# Substitutions in a minibinder against a lactoylglutathione lyase-related protein

The surface covered by the binder consisted of several β-strands, their adjoining loops and part of a nearby helix. It belonged to a predicted enzyme from Eubacteriales related to lactoylglutathione lyase, and the sequence shown may be one domain of that protein. The binder was a helical miniprotein of 86 residues.

Target sequence: MEFQGALFAVRSMAVSRSFYETVLGRKVALDFGANLVFEGGPTLQEGFSALAGFPEERTVYRAHNAELYFESQDFDGDAARVKAAGVELLHEVREYPWGQRVLRFYDPDGHIIELGEAMSTVVLRFLDQGMSEEEVCVRSQHPMEFIRQCKALRKA

Starting binder sequence: GTPYEEKQRWYDENKDMVFRNLRRALAVAEAELEASGDDSKAAREYKARIDALQRKADRYEKKANRGELTVEQYEELIRQLADLAQ

Backbone model:
């Protein structure tokens, strides 16, 4: 078996398309009307209960048992855009022990979206704050090779 | 290559995903019509459009499996299905 992506039920494709394009900055790869495929995923499906052959009343929105994870190279800008859109937050901006900032919120159908800071951004911020490469390895919980790759890509 | 050649390659490389999701959309349209119980002339015409698109999808998928479906034909089929879902 090969993984071919995830599909999520949506109640209104017009509402969800607008959200994923304007709030999440995603690009549509394929638009079949009731089925929409984004570049890199996910697939959104109107009428999922009909497609899968069960009563719509069994669909559980806001189930709190899955999330879509997106990484940001501009966390402050992306988080500001998300908050300006008036989305319902699951929690405020939080920092994991390894220095990554994250924000969780709901899409129009109550699917949890996690916006996470790209770890290359975290590593570079620690270096810019004056931490040694060895200190950054410990704090970020990433190997030295990753730290040096981040430095090399910024200079390139 | 050219932008057109790159798009053609993308469709050919992703044809299974394209037809899988296209058929998901058609299945929903058919299931919702059946669940409505609507037997009007408009409903029968809508059913006929669904059936015609399904047959076209069958023909186009065979062409795609032979490497013979063009960008224009992929996009025609996608557009016709998106219009149906309106």
């Amino acid at each position: 078996m090969e993984f071919q992506g995830a599909l999520f039920a949506v109640r209104s494709m017009a509402v969800s398309r607008s959200f994923y394009e304007t709030v999440l900055g995603r690009k549509v790869a394929l638009d079949f009307g009731a089925n929409l495929v984004f570049e890199g995923g996910p697939t959104l499906q109107e009428g999922f209960s009909a497609l899968a052959g069960f009563p719509e009343e069994r669909t559980v929105y806001r189930a709190h048992n899955a999330e879509l994870y997106f990484e940001s190279q501009d966390f402050d800008g992306d988080a500001a855009r998300v908050k300006a859109a008036g989305v319902e937050l699951l929690h405020e901006v939080r920092e994991y022990p390894w220095g990554q900032r994250v924000l969780r919120f709901y899409d129009p159908d109550g699917h949890i979206i996690e916006l996470g800071e790209a770890m290359s951004t975290v590593v570079l911020r620690f270096l810019d704050q004056g931490m040694s490469e060895e200190e950054v390895c410990v704090r970020s919980q990433h190997p030295m090779e990753f730290i040096r790759q981040c430095k090399a890509l910024r200079k390139a | 290559g050219t932008p057109y050649e790159e798009k053609q390659r993308w469709y050919d490389e992703n044809k299974d995903m394209v037809f899988r999701n296209l058929r998901r959309a058609l299945a929903v349209a058919e299931a919702e019509l059946e669940a409505s119980g609507d037997d009007s002339k408009a409903a029968r015409e809508y059913k006929a459009r669904i059936d015609a698109l399904q047959r076209k999808a069958d023909r186009y998928e065979k062409k795609a499996n032979r490497g013979e479906l063009t960008v224009e034909q992929y996009e025609e089929l996608i557009r016709q299905l998106a219009d149906l879902a309106q």

Nothing was measured in the laboratory: all structures and effects on binding were computed. Each candidate carried one substitution, made in the best design so far and compared with it.

## 1. E75→D

Binder E75, in helix 3, had no consistent contact with the target. Predicted affinity was essentially unchanged with aspartate, and the starting design was retained. D75 did not engage the target either, so shortening this side chain while keeping its charge probably mattered little to the interface.

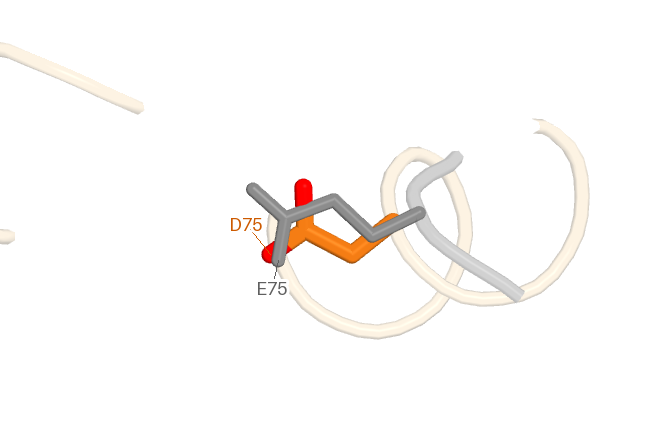
E75→D, with the old side chain in gray and the new one in orange; target residues, blue in the close-ups, are too distant to appear here. These views use one predicted model apiece and draw its polar contacts as dashes; some don't hold up in repeat predictions, and the text doesn't count them.

## 2. A85→F

Binder A85, near the end of helix 3, only grazed target loop residues G33 and A34. The candidate came out ahead in the prediction and became the best design so far. F85 lay against both residues, and binder A25 gained contact with target F32. Glycine and alanine leave a loop's backbone accessible, and a broad ring probably covered that surface better than a methyl group could.

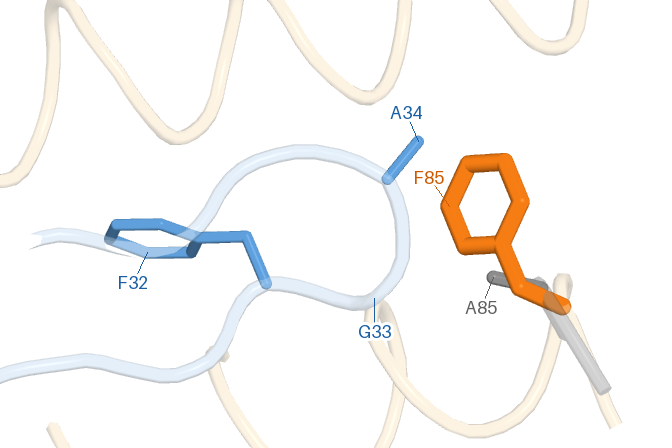
A85→F beside target F32, G33 and A34.

## 3. V28→A

In helix 1, binder V28 rested against target G47 and L51. Predicted affinity was far lower with alanine, so valine stayed. The model gave no reliable placement of the binder, leaving the new contacts unknown. The loss of valine's branched side chain may have emptied a hydrophobic space where the target loop meets the helix.

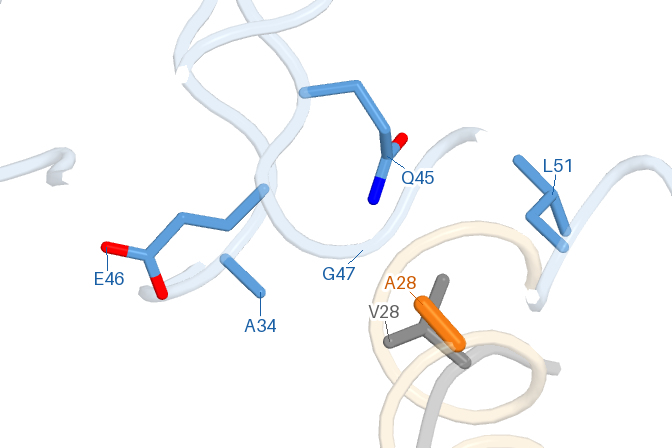
V28→A with target A34, Q45, E46, G47 and L51.

## 4. A82→M

Binder A82, in helix 3, sat against target F32. The methionine candidate scored below the best design so far and was set aside. M82 reached target D31 and G33 as well as F32, so wider contact did not bring a better result. The long, flexible side chain may have been hard to accommodate so close to the loop.

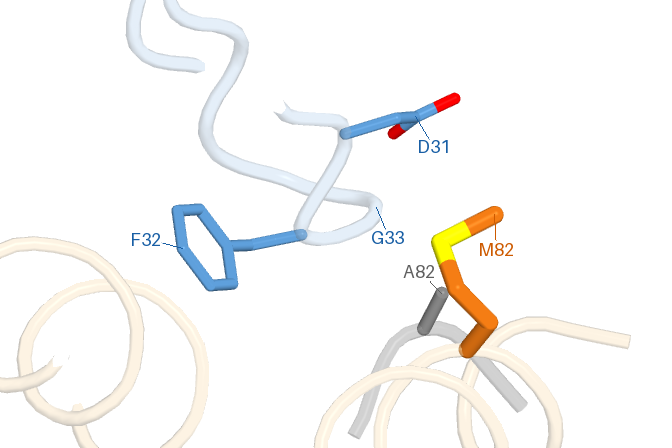
A82→M next to target D31, F32 and G33.

## 5. N21→W

Binder N21, in helix 1, touched target F32, N35 and V37 and formed a hydrogen bond to N35. Tryptophan came out far behind in the prediction and was not kept. No dependable bound arrangement emerged. A plausible explanation is that the bulky indole could reproduce neither the fit of the small amide nor its hydrogen bond.

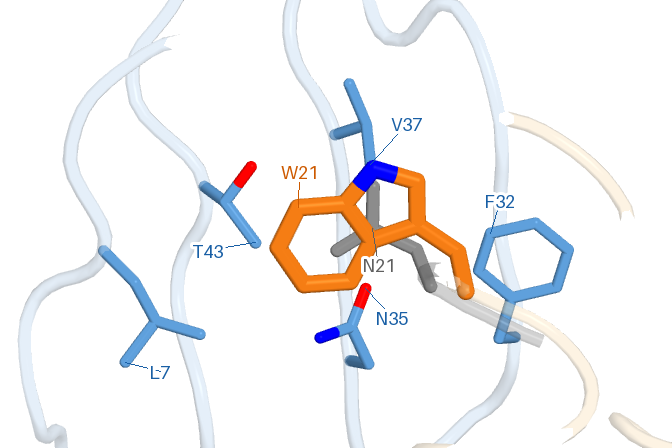
N21→W among target L7, F32, N35, V37 and T43.

## 6. P3→R

Binder P3, at the beginning of helix 1, made no lasting contact with the target. The candidate scored about level with the best design so far, and proline remained. Arginine also found no stable partner on the target, which suggests that its positive charge had little to act on there.

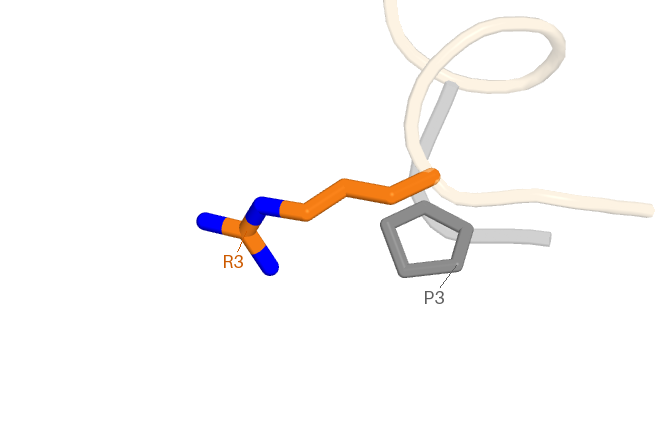
P3→R, with no target residue near enough to be drawn.

## 7. A27→I

Binder A27, in helix 1, made only glancing contact with L51 in the target helix. Predicted affinity was higher with isoleucine, and the substitution was carried forward. I27 packed against L51, although binder A31 lost its contact with target A50. The larger aliphatic side chain probably buried enough of the leucine to outweigh that loss.

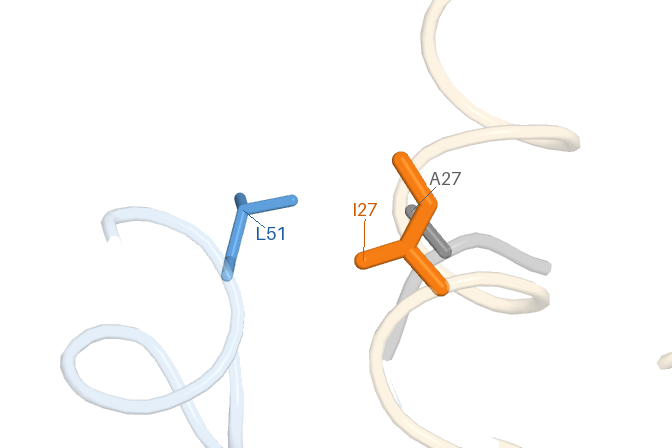
A27→I alongside target L51.

## 8. R20→K

Binder R20, in helix 1, brushed target Q4. Lysine left predicted affinity about where it had been, and arginine was retained. K20 had no persistent target contact, implying that the marginal interaction with Q4 had contributed little.

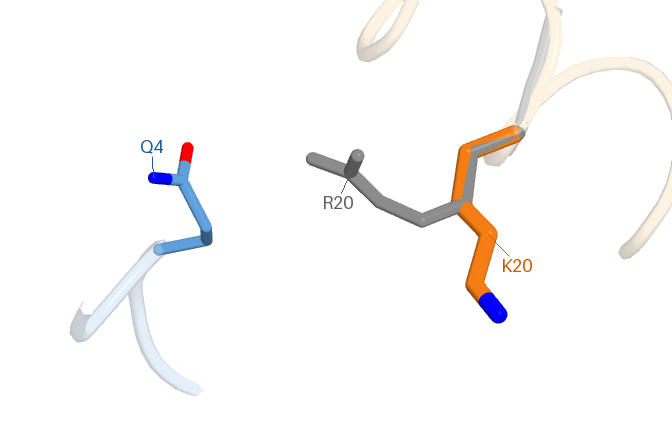
R20→K near target Q4.

## 9. L81→F

Binder L81, in helix 3, leaned on the ring of target F32. The phenylalanine candidate scored far below the best design so far and was dropped. Despite its greater size, F81 hardly met F32. The rigid, flat ring probably could not take up the position occupied by an aliphatic side chain.

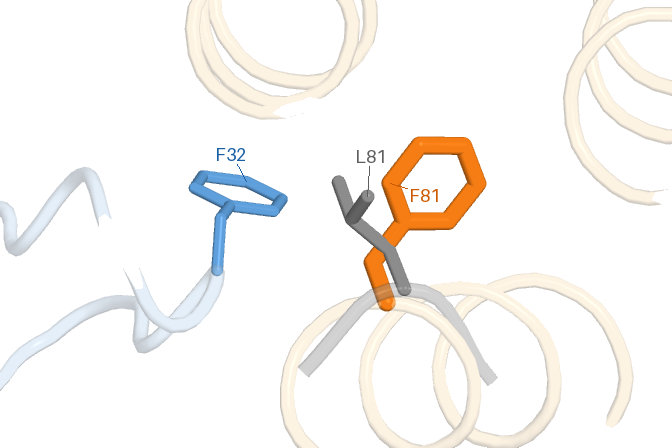
L81→F beside target F32.

## 10. R24→S

Binder R24, in helix 1, lay against target L7 and L51. Predicted affinity was lower with serine, so arginine stayed. S24 kept the contact with L51 but no longer reached L7. Arginine has a long hydrocarbon stem beneath its charged tip, and this probably covered the leucines in a way that a short polar residue could not.

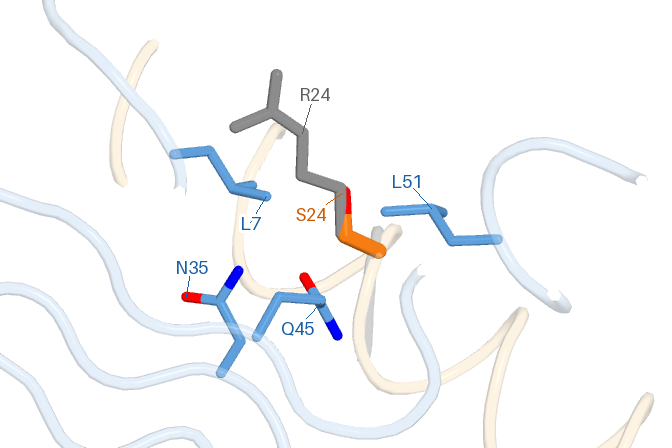
R24→S with target L7, N35, Q45 and L51.

## 11. N21→T

Threonine replaced binder N21, which hydrogen-bonded to target N35 and also contacted F32 and V37. The candidate fell far behind in the prediction, and asparagine was kept. The binder could not be positioned with any certainty. Threonine is small and polar, but its hydroxyl lies closer to the backbone than asparagine's amide, so the site may depend on that amide's reach and geometry.

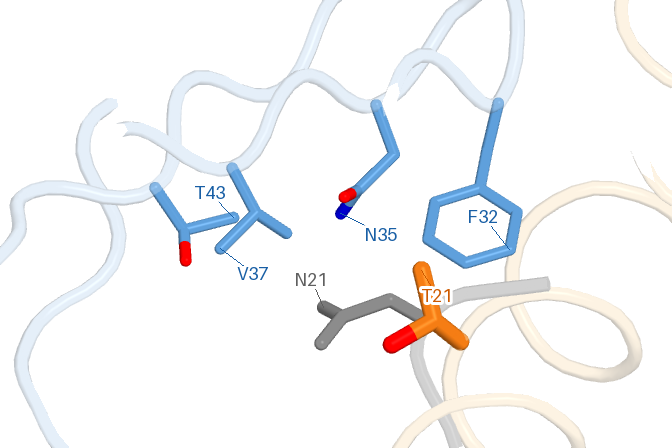
N21→T among target F32, N35, V37 and T43.

## 12. F85→V

Binder F85, introduced in candidate 2, covered target G33 and A34. With valine, predicted affinity was much lower, and phenylalanine remained. V85 only skimmed target F32, G33 and A34. Elsewhere, binder W10 gained contact with target A29, and binder V18 shifted from target F32 to L30. Together with the result for alanine, this suggested that position 85 needed a side chain large enough to extend over the loop.

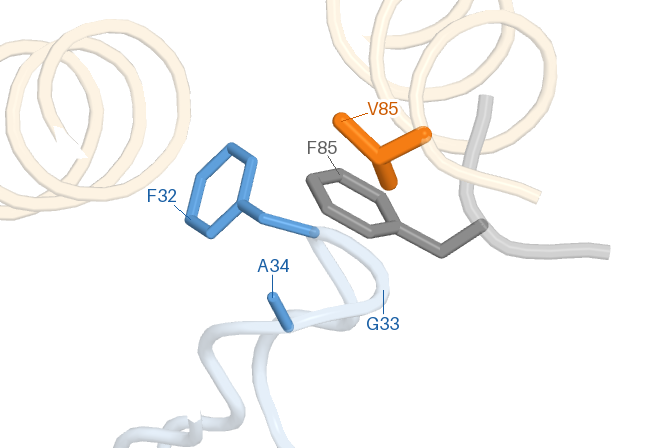
F85→V next to target F32, G33 and A34.

## 13. L22→G

Binder L22, in helix 1, pressed against target F32. The glycine candidate scored above the best design so far and replaced it. G22 had little contact with F32, but binder V18 gained packing against target L30, as did binder A82 against target F32. Glycine usually destabilizes a helix, but removing the leucine may have let neighboring residues settle more closely on the target.

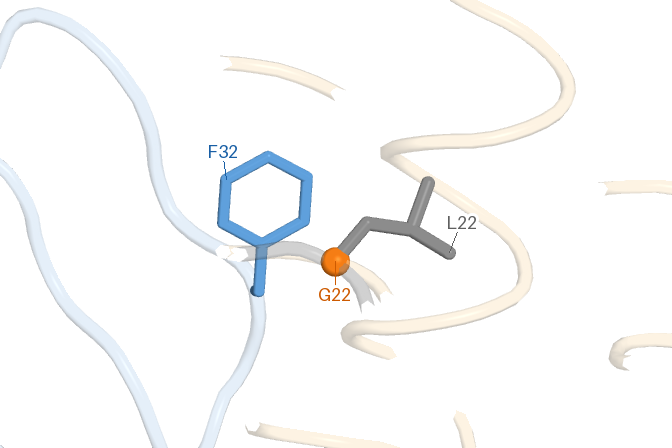
L22→G alongside target F32.

## 14. N21→F

Phenylalanine took the place of binder N21, the hydrogen-bond partner of target N35 and a neighbor of F32 and V37. Predicted affinity was far lower, and the substitution was discarded. F21 touched the same residues and also target T43, but the hydrogen bond was gone. Binder M17, R24 and A25 lost contact with target V37, L7 and F32, respectively. The ring may have displaced its neighbors, although loss of the amide is the simplest explanation shared with tryptophan and threonine.

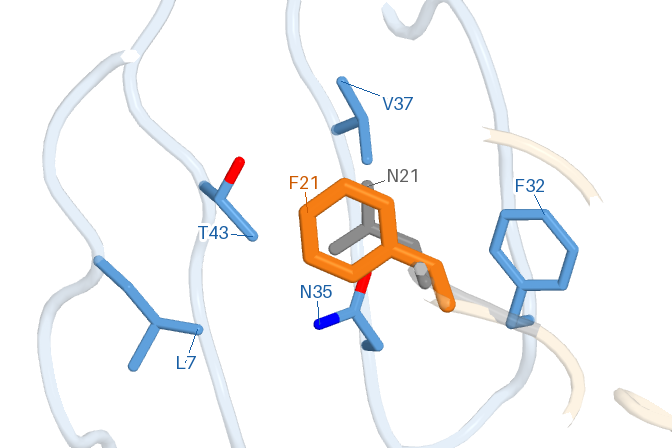
N21→F with target L7, F32, N35, V37 and T43.

## 15. L81→I

Binder L81, in contact with target F32, was exchanged for its isomer. Isoleucine came out ahead in the prediction and was adopted. I81 still rested on F32, while binder V18 and A25 lost their contacts with it. These contacts did not explain the gain, though isoleucine's branching may have suited the space better than leucine's shape or phenylalanine's ring.

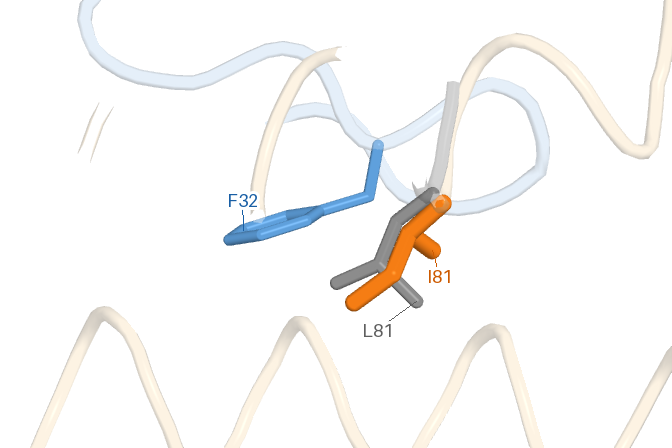
L81→I beside target F32.

## The final design and what the target favors

The best design overall combined A85→F + A27→I + L22→G + L81→I. It scored far above the starting design, and its interface was predicted with confidence.

Final binder sequence: GTPYEEKQRWYDENKDMVFRNGRRALIVAEAELEASGDDSKAAREYKARIDALQRKADRYEKKANRGELTVEQYEELIRQIADLFQ

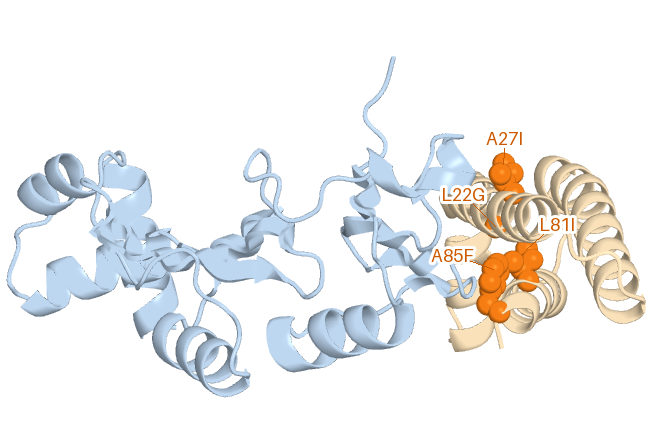
The whole final complex, with the target in pale blue, the binder in pale orange and the side chains that differ from the start as orange spheres.

The predictions favored a largely hydrophobic interface around a specific polar contact, the hydrogen bond from binder N21 to target N35. Along helix 1, binder W10, M17 and V18 covered target strand residues A29, L30 and V37, although these binder positions were not varied. Around target L51, the preferred binder residues were a long side chain at 24 and branched aliphatic ones at 27 and 28.

At the target loop from F32 to A34, shape appeared to matter more than bulk. Binder I78, I81 and A82 lay against F32, and the predictions preferred isoleucine at 81, alanine over methionine at 82, glycine over leucine at 22 and a broad aromatic ring at 85. They argued against replacing N21, shortening the side chain at 24, 28 or 85, or placing phenylalanine at 81. The substitutions tried at binder positions 3, 20 and 75, which had little or no target contact, made no appreciable difference to predicted affinity.